The target is an oxidoreductase from Pseudomonadota, probably involved in sulfite reduction, or possibly one domain of it.

Target sequence: MKIIAASAAPASAETENTLQIANDADLAALAASGALQGVQRIELQFPKFTDGRAYSQALLLRRRYQFAGDIRATGDVLIDQLVHMHRSGFSSAVLAEGVDPTAAERQFARFQGFYQGDVLEPRPHFAREAA

Starting antibody Fv, numbered sequentially along each chain: VH: EVQLVESGGGLVQPKGSLKLSCAASGFTFSSYLMNWVRQAPGKGLEWVARILIKLQNYVTYYADSVKDRFTISRDDSQSMLYLQMNNLKTEDTAMYYCVRRPFNYWGQGTSVTVSS VL: DIQMTQSPASLSASVGETVTITCRASGNAYIVVAWFQQKQGKSPQLLVYNTKRLADGVPSRFSGSGSGTQYSLKINSLQPEDFGSYYCQHNYGSSSTFGGGTKLEIK

The predicted pose of the binder on its target:
Amino acid sequence: MKIIAASAAPASAETENTLQIANDADLAALAASGALQGVQRIELQFPKFTDGRAYSQALLLRRRYQFAGDIRATGDVLIDQLVHMHRSGFSSAVLAEGVDPTAAERQFARFQGFYQGDVLEPRPHFAREAA
Amino acid sequence: EVQLVESGGGLVQPKGSLKLSCAASGFTFSSYLMNWVRQAPGKGLEWVARILIKLQNYVTYYADSVKDRFTISRDDSQSMLYLQMNNLKTEDTAMYYCVRRPFNYWGQGTSVTVSS
Amino acid sequence: DIQMTQSPASLSASVGETVTITCRASGNAYIVVAWFQQKQGKSPQLLVYNTKRLADGVPSRFSGSGSGTQYSLKINSLQPEDFGSYYCQHNYGSSSTFGGGTKLEIK
Repeated sequence: MKIIAASAAPASAETENTLQIANDADLAALAASGALQGVQRIELQFPKFTDGRAYSQALLLRRRYQFAGDIRATGDVLIDQLVHMHRSGFSSAVLAEGVDPTAAERQFARFQGFYQGDVLEPRPHFAREAA
Repeated sequence: EVQLVESGGGLVQPKGSLKLSCAASGFTFSSYLMNWVRQAPGKGLEWVARILIKLQNYVTYYADSVKDRFTISRDDSQSMLYLQMNNLKTEDTAMYYCVRRPFNYWGQGTSVTVSS
Repeated sequence: DIQMTQSPASLSASVGETVTITCRASGNAYIVVAWFQQKQGKSPQLLVYNTKRLADGVPSRFSGSGSGTQYSLKINSLQPEDFGSYYCQHNYGSSSTFGGGTKLEIK
């Protein structure tokens, strides 16, 4: 999972076909309209670090809708959530203001190999569910 | 090159039936949601119907103006989209377009005229 | 279903001017809004989707913006080839609706 400092986020959002999905948006509605087709990056929002809706959105995007592009966490993204974000299907995260990107990368690297499917195992979390 | 070619339009009496076809080529048809859009002479665009892909169980949606009269279907093995139109009304007179999501590929249209 | 109210219905402008066309959605369209250009006797062409994303081959003088219920298409430095009709479309949910259209005439 790619970890992005808060100061670097705006430039990457404008270089690819990115869809920002509101925390309260209905993924079934977006899928029914075909809004997910042709999108290279989906940005999901954490208005507070305790809000669990974006984790469910990421899981549904990978599992039900088989979205293969980048799923990016934005908003109140803290170090302690990065492993859970990765397990939920996120492939990048923009850290909240004031979070040290070096500390975040070090802590994530410490845990990313532990029983996960994308560093030590080439089968990602969703590939095992699809099989 | 992506191509969508509609056919099956023509003149039909009120309460009659007509089936439109759309032949798709140049892309993996089974991977895309497909739509029908129509345009009455001198009027704006009206979305008519949508059919989802196999992963989404081929679910269909319709505009209220055509619900229970029109049936959208697809044949992924032949890359064909269909619109069965029953109980036609004069207000169904329009050019009918086959459209691939994200609405960047439109056919040339097929004309339907419902007149007594 | 979300309805799109498009304005103005018609617009005249000179080459080189900047014009803006607006659409108001009857409910939150969640930025899933597209804009189309249609020349007389031709199929519509996608200009913008997901509010601000330009379709391939569309000149950068076109731009989209908006959120919630308010959406706009802006054409900077109007060119003679920009003459035609313009439509907004929401695409959030099981249905889709088009705005009533704007006929853009070049003076």

All structures and binding outcomes here are computed predictions, and none comes from an experiment.

What does heavy-chain L52Y do to the starting design?

Result: The mutant is predicted to bind far more weakly. Leu52 in CDR-H2 rests against target Ala32, on a short helix. The mutant has no reliable pose, but a tyrosine ring may be too bulky here. The change is dropped.

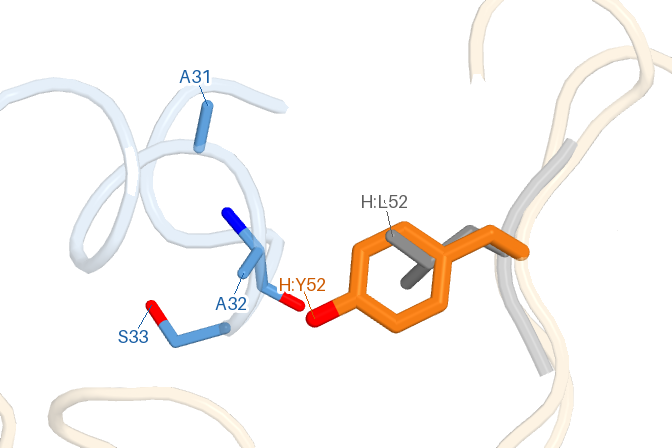
Heavy-chain L52Y near target Ala31, Ala32 and Ser33, with the old side chain gray, the new one orange and target residues blue. Here and below, any dashes link polar atoms that lie close in one sampled model; only those that persist from model to model count as bonds in the text.

How does heavy-chain R101M + light-chain Y30V + light-chain G93A fare?

Result: Computed binding goes down sharply, so the starting design stays. Heavy-chain Arg101 hydrogen-bonds to the backbone of target Ser33 and lies against Gly34. Light-chain Tyr30 covers target Ala22, Asp24 and Ala25 and hydrogen-bonds to Asp24, while light-chain Gly93 makes a backbone-to-backbone bond with target Ala29. Methionine and valine lack the polar groups they replace, but without a dependable pose no single change can be blamed.

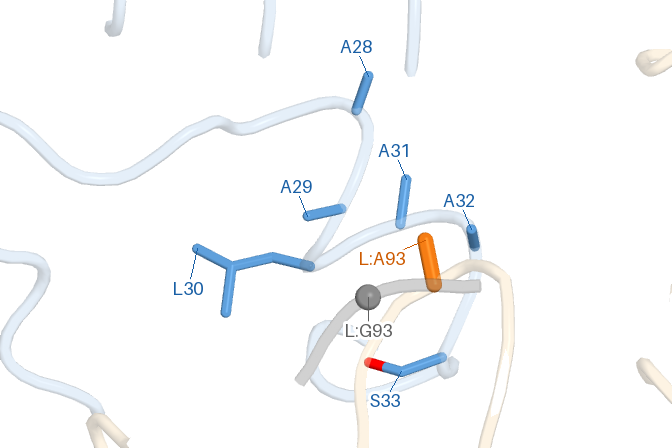
Light-chain G93A, overlaid on the earlier pose, beside target Ala28 through Ser33.

What happens with heavy-chain R101F + light-chain N91V?

Result: This is a much poorer predicted binder and is set aside. Both original residues hydrogen-bond to target Ser33, light-chain Asn91 through its backbone. Two nonpolar replacements may suit this polar spot badly, though the mutant's placement is too uncertain to tell.

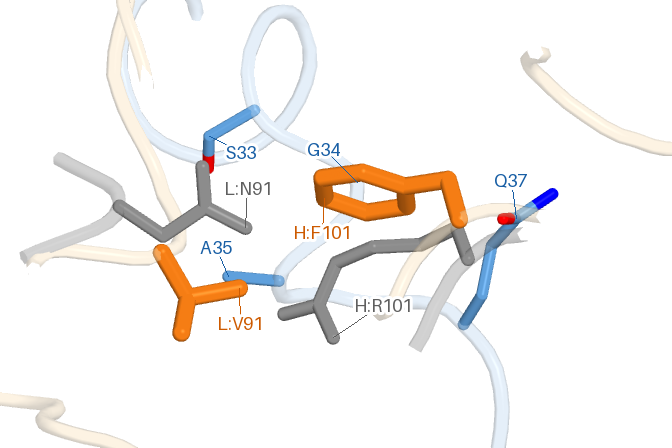
Heavy-chain R101F + light-chain N91V, overlaid on the earlier pose, near target Ser33, Gly34 and Ala35.

And heavy-chain R101Y alone?

Result: The change is predicted to be neutral and is not kept. Tyrosine gives up arginine's hydrogen bond but lies across target Ser33, Gly34 and Ala35, while light-chain Tyr49 loses its packing on target Asn17. Broader packing may offset these losses, and the positive charge appears dispensable.

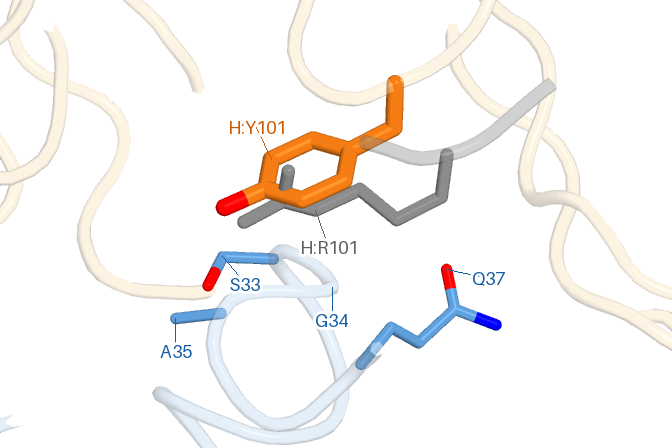
Heavy-chain R101Y beside target Ser33, Gly34, Ala35 and Gln37.

What is the effect of heavy-chain Y32F + light-chain Y30G?

Result: The mutant ranks far lower and is discarded, with no trustworthy pose. Heavy-chain Tyr32 only grazes target Gln37 and loses just a hydroxyl. Light-chain Tyr30 loses the whole side chain that engages target Asp24 and its neighbors, making that the likelier cause.

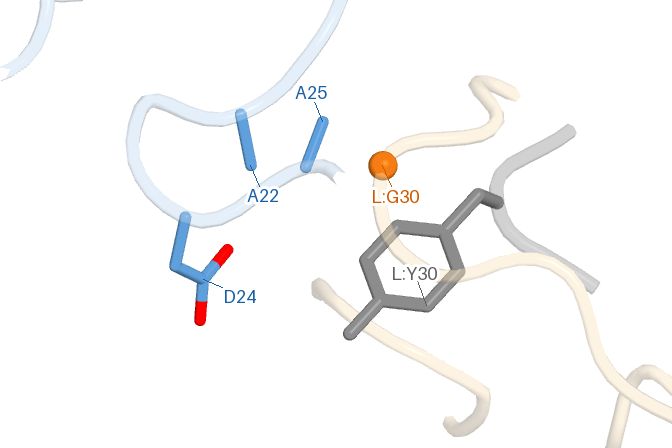
Light-chain Y30G beside target Ala22, Asp24 and Ala25.

How does heavy-chain L55P + light-chain Y92Q compare with the starting design?

Result: It is predicted to be strongly deleterious and is dropped. Heavy-chain Leu55 touches target Gln66. Light-chain Tyr92 sits against target Ala29 and Leu30 and hydrogen-bonds to the Asp26 backbone. Proline could distort CDR-H2, and glutamine offers less hydrophobic surface, but no clear pose emerges to separate these explanations.

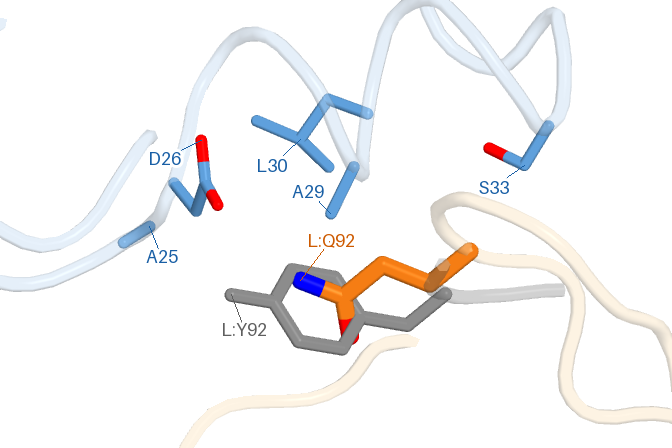
Light-chain Y92Q, overlaid on the earlier pose, near target Asp26, Ala29 and Leu30.

What does light-chain R53N do?

Result: The mutant is predicted to bind more tightly and becomes the best design so far. Arg53 in CDR-L2 leans on target Asn17, whereas asparagine hydrogen-bonds to the backbone of target Thr18. A short amide probably suits this strand better than a long, flexible, charged side chain.

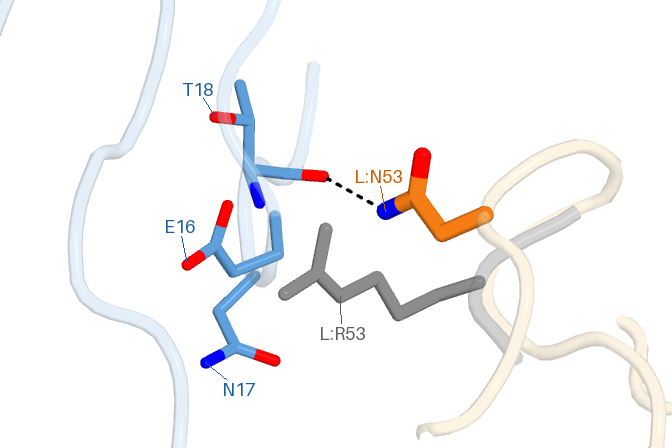
Light-chain R53N beside target Glu16, Asn17 and Thr18.

With light-chain Asn53 in place, what comes of heavy-chain R50N + light-chain Y30Q?

Result: Computed binding falls steeply, and neither change is kept. Heavy-chain Arg50 reaches the backbone of target Ala32 with a hydrogen bond and packs against Ser33, which asparagine may be too short to do. Glutamine could bond to target Asp24 but lacks the flat ring of light-chain Tyr30. The new contacts cannot be modelled reliably.

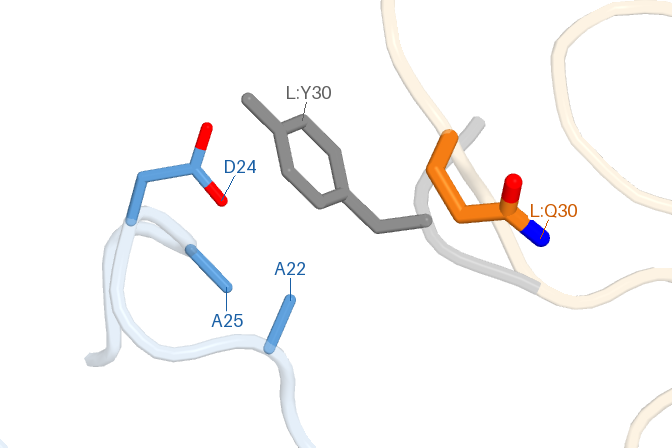
Light-chain Y30Q, overlaid on the earlier pose, near target Ala22, Asp24 and Ala25.

What about heavy-chain Y32T + heavy-chain R101T + light-chain Y30W?

Result: The mutant ranks far below the best design so far, which stands. The threonines shorten heavy-chain Tyr32, near target Gln37, and heavy-chain Arg101, here bonded to the target Gly34 backbone. Tryptophan keeps light-chain position 30 aromatic but alters its shape and removes the hydroxyl. With the pose unresolved, the cause stays open.

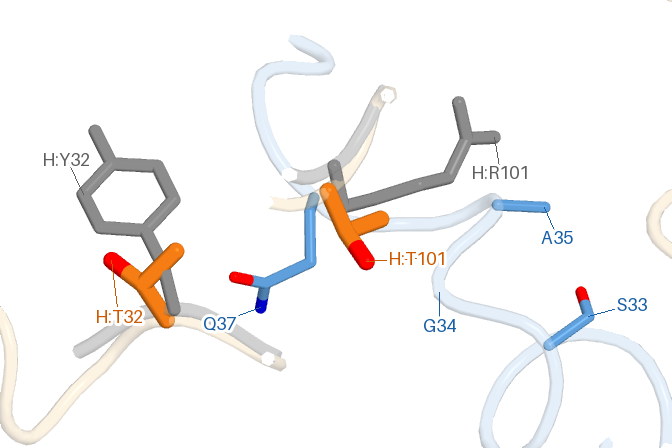
Heavy-chain R101T + Y32T near target Ser33, Gly34, Ala35 and Gln37.

How does heavy-chain Y32W + L33F fare?

Result: It is a better predicted binder, and both CDR-H1 changes carry forward. Trp32 packs against target Gln37 and Gly38, where tyrosine only brushed Gln37. Phe33 keeps leucine's contacts with target Gly34 and Gln37, including its backbone hydrogen bond to Gln37. Large rings plausibly fit well over a loop rich in glycine. The gain belongs to the pair, and comes although heavy-chain Leu52 loses its packing on target Ala32 and heavy-chain Gln56 its bond to the target Ala31 backbone.

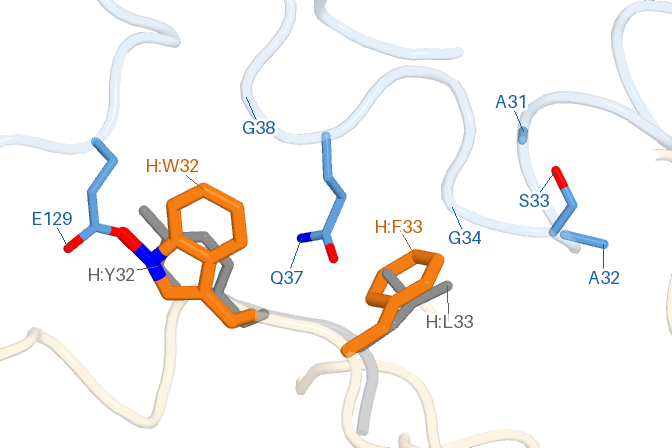
Heavy-chain Y32W + L33F near target Gly34, Gln37 and Gly38.

What follows from adding heavy-chain L55Y + R101T?

Result: Computed binding goes up, making this the best design so far. Tyr55 retains leucine's contact with target Gln66 and adds a hydrogen bond to the target Arg64 backbone. Thr101 stays against target Gly34 but gives up arginine's bonds to the Ser33 and Gly34 backbone. Light-chain Asn91 gains a bond to the target Ser33 backbone, perhaps compensating. Neither change can be credited alone, but Thr101 is evidently tolerated in this setting.

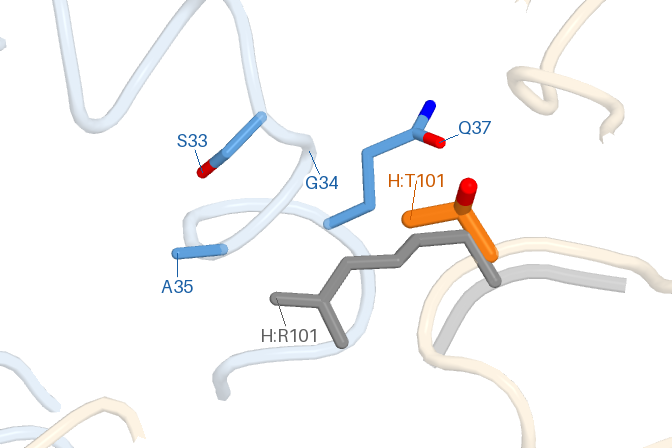
Heavy-chain R101T beside target Ser33, Gly34, Ala35 and Gln37.

From there, what does heavy-chain Y55K + light-chain G93T + light-chain S94P do?

Result: The combination is predicted to be beneficial, and all of it is kept. Heavy-chain Lys55 trades tyrosine's contacts for a hydrogen bond to target Gln66. Light-chain Thr93 loses glycine's backbone bond to target Ala29 and only skims Ala29 and Ser33. Light-chain Pro94 packs against target Ala32, where serine had no lasting contact.

Heavy-chain Phe33 now also reaches target Ala32, while heavy-chain Arg50 loses its bond to that residue and light-chain Tyr92 leaves target Ala29. Better nonpolar enclosure of Ala32 may outweigh the losses, though no change is tested alone.

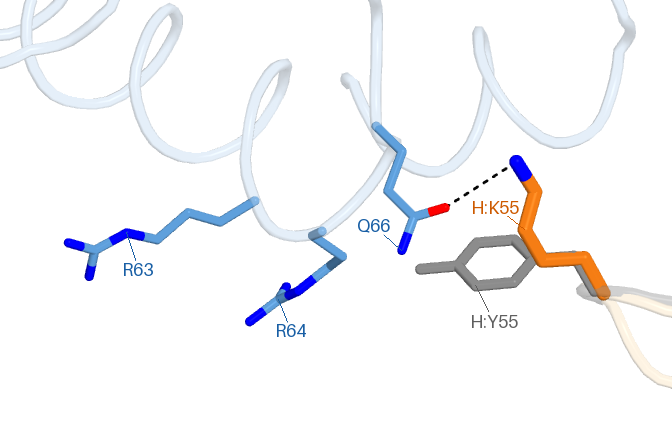
Heavy-chain Y55K beside target Arg63, Arg64 and Gln66.

What is the effect of heavy-chain R50P + light-chain Y30F on that design?

Result: The mutant is predicted to bind much more weakly and is not adopted. Phenylalanine keeps the ring of light-chain Tyr30 but cannot hydrogen-bond to target Asp24. Proline removes the heavy-chain Arg50 side chain from target Ser33 and may disrupt the antibody's own strand. Either could be responsible, and no credible pose settles it.

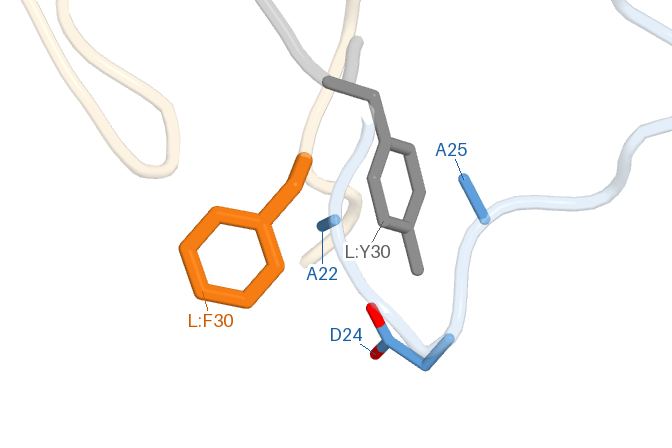
Light-chain Y30F, overlaid on the earlier pose, near target Ala22, Asp24 and Ala25.

How does heavy-chain F33N + heavy-chain L52E + light-chain P94S compare?

Result: It ranks far lower and is dropped. Heavy-chain Phe33 and light-chain Pro94 pack against target Ala32, with heavy-chain Leu52 just within reach, and Phe33 also covers target Gly34 and Gln37. The pose is uncertain, but polar and charged replacements probably make poor neighbors for the alanine's methyl group.

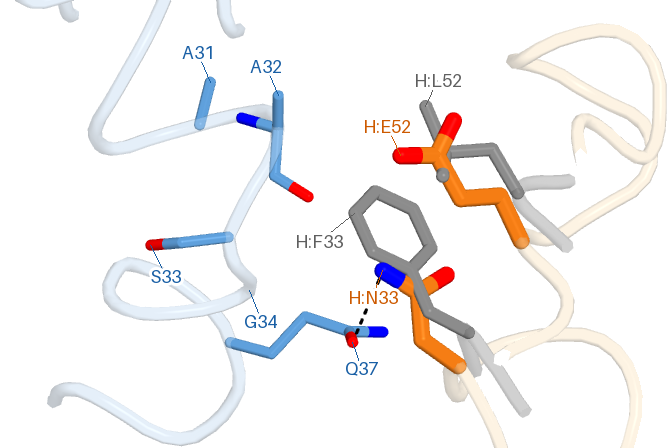
Heavy-chain F33N + L52E near target Ala32, Gly34 and Gln37.

The best design overall carries heavy-chain Y32W + L33F + L55K + R101T and light-chain R53N + G93T + S94P. It ranks far higher than the start, and its interface is predicted with confidence.

Final sequence: VH: EVQLVESGGGLVQPKGSLKLSCAASGFTFSSWFMNWVRQAPGKGLEWVARILIKKQNYVTYYADSVKDRFTISRDDSQSMLYLQMNNLKTEDTAMYYCVRTPFNYWGQGTSVTVSS VL: DIQMTQSPASLSASVGETVTITCRASGNAYIVVAWFQQKQGKSPQLLVYNTKNLADGVPSRFSGSGSGTQYSLKINSLQPEDFGSYYCQHNYTPSSTFGGGTKLEIK

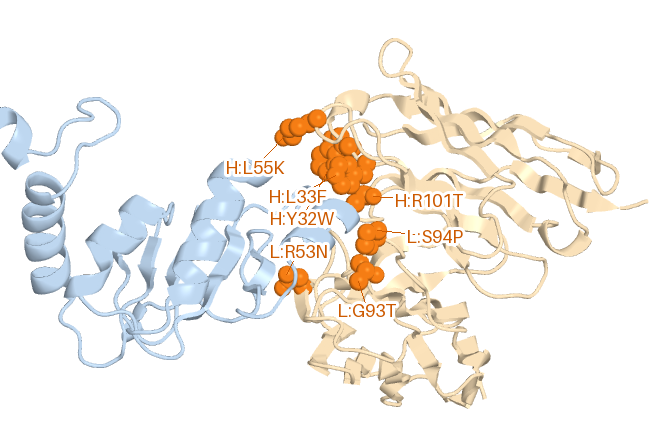
The final complex, with the target pale blue, the binder pale orange and side chains that differ from the start as orange spheres.

The predictions favor nonpolar cover over the target's small residues. Heavy-chain Phe33 and Tyr61 and light-chain Pro94 surround target Ala32, while heavy-chain Trp32 and Phe33 together span target Gly34, Gln37 and Gly38. Heavy-chain position 101, beside target Gly34, accepts arginine, tyrosine or threonine.

Around that core they favor well-placed polar groups: light-chain Asn53 at the target Thr18 backbone, light-chain Asn91 at target Ser33, and heavy-chain Lys55 at target Gln66. They also favor keeping light-chain Tyr30 at target Asp24, light-chain Tyr92 at target Asp26 and Leu30, and heavy-chain Arg50 at target Ser33. Every mutant replacing one of these last three ranks far lower, though always alongside other changes. Tyrosine at heavy-chain 52 is disfavored on its own. On less direct evidence, so are proline at heavy-chain 50 or 55 and polar replacements for the nonpolar residues around target Ala32.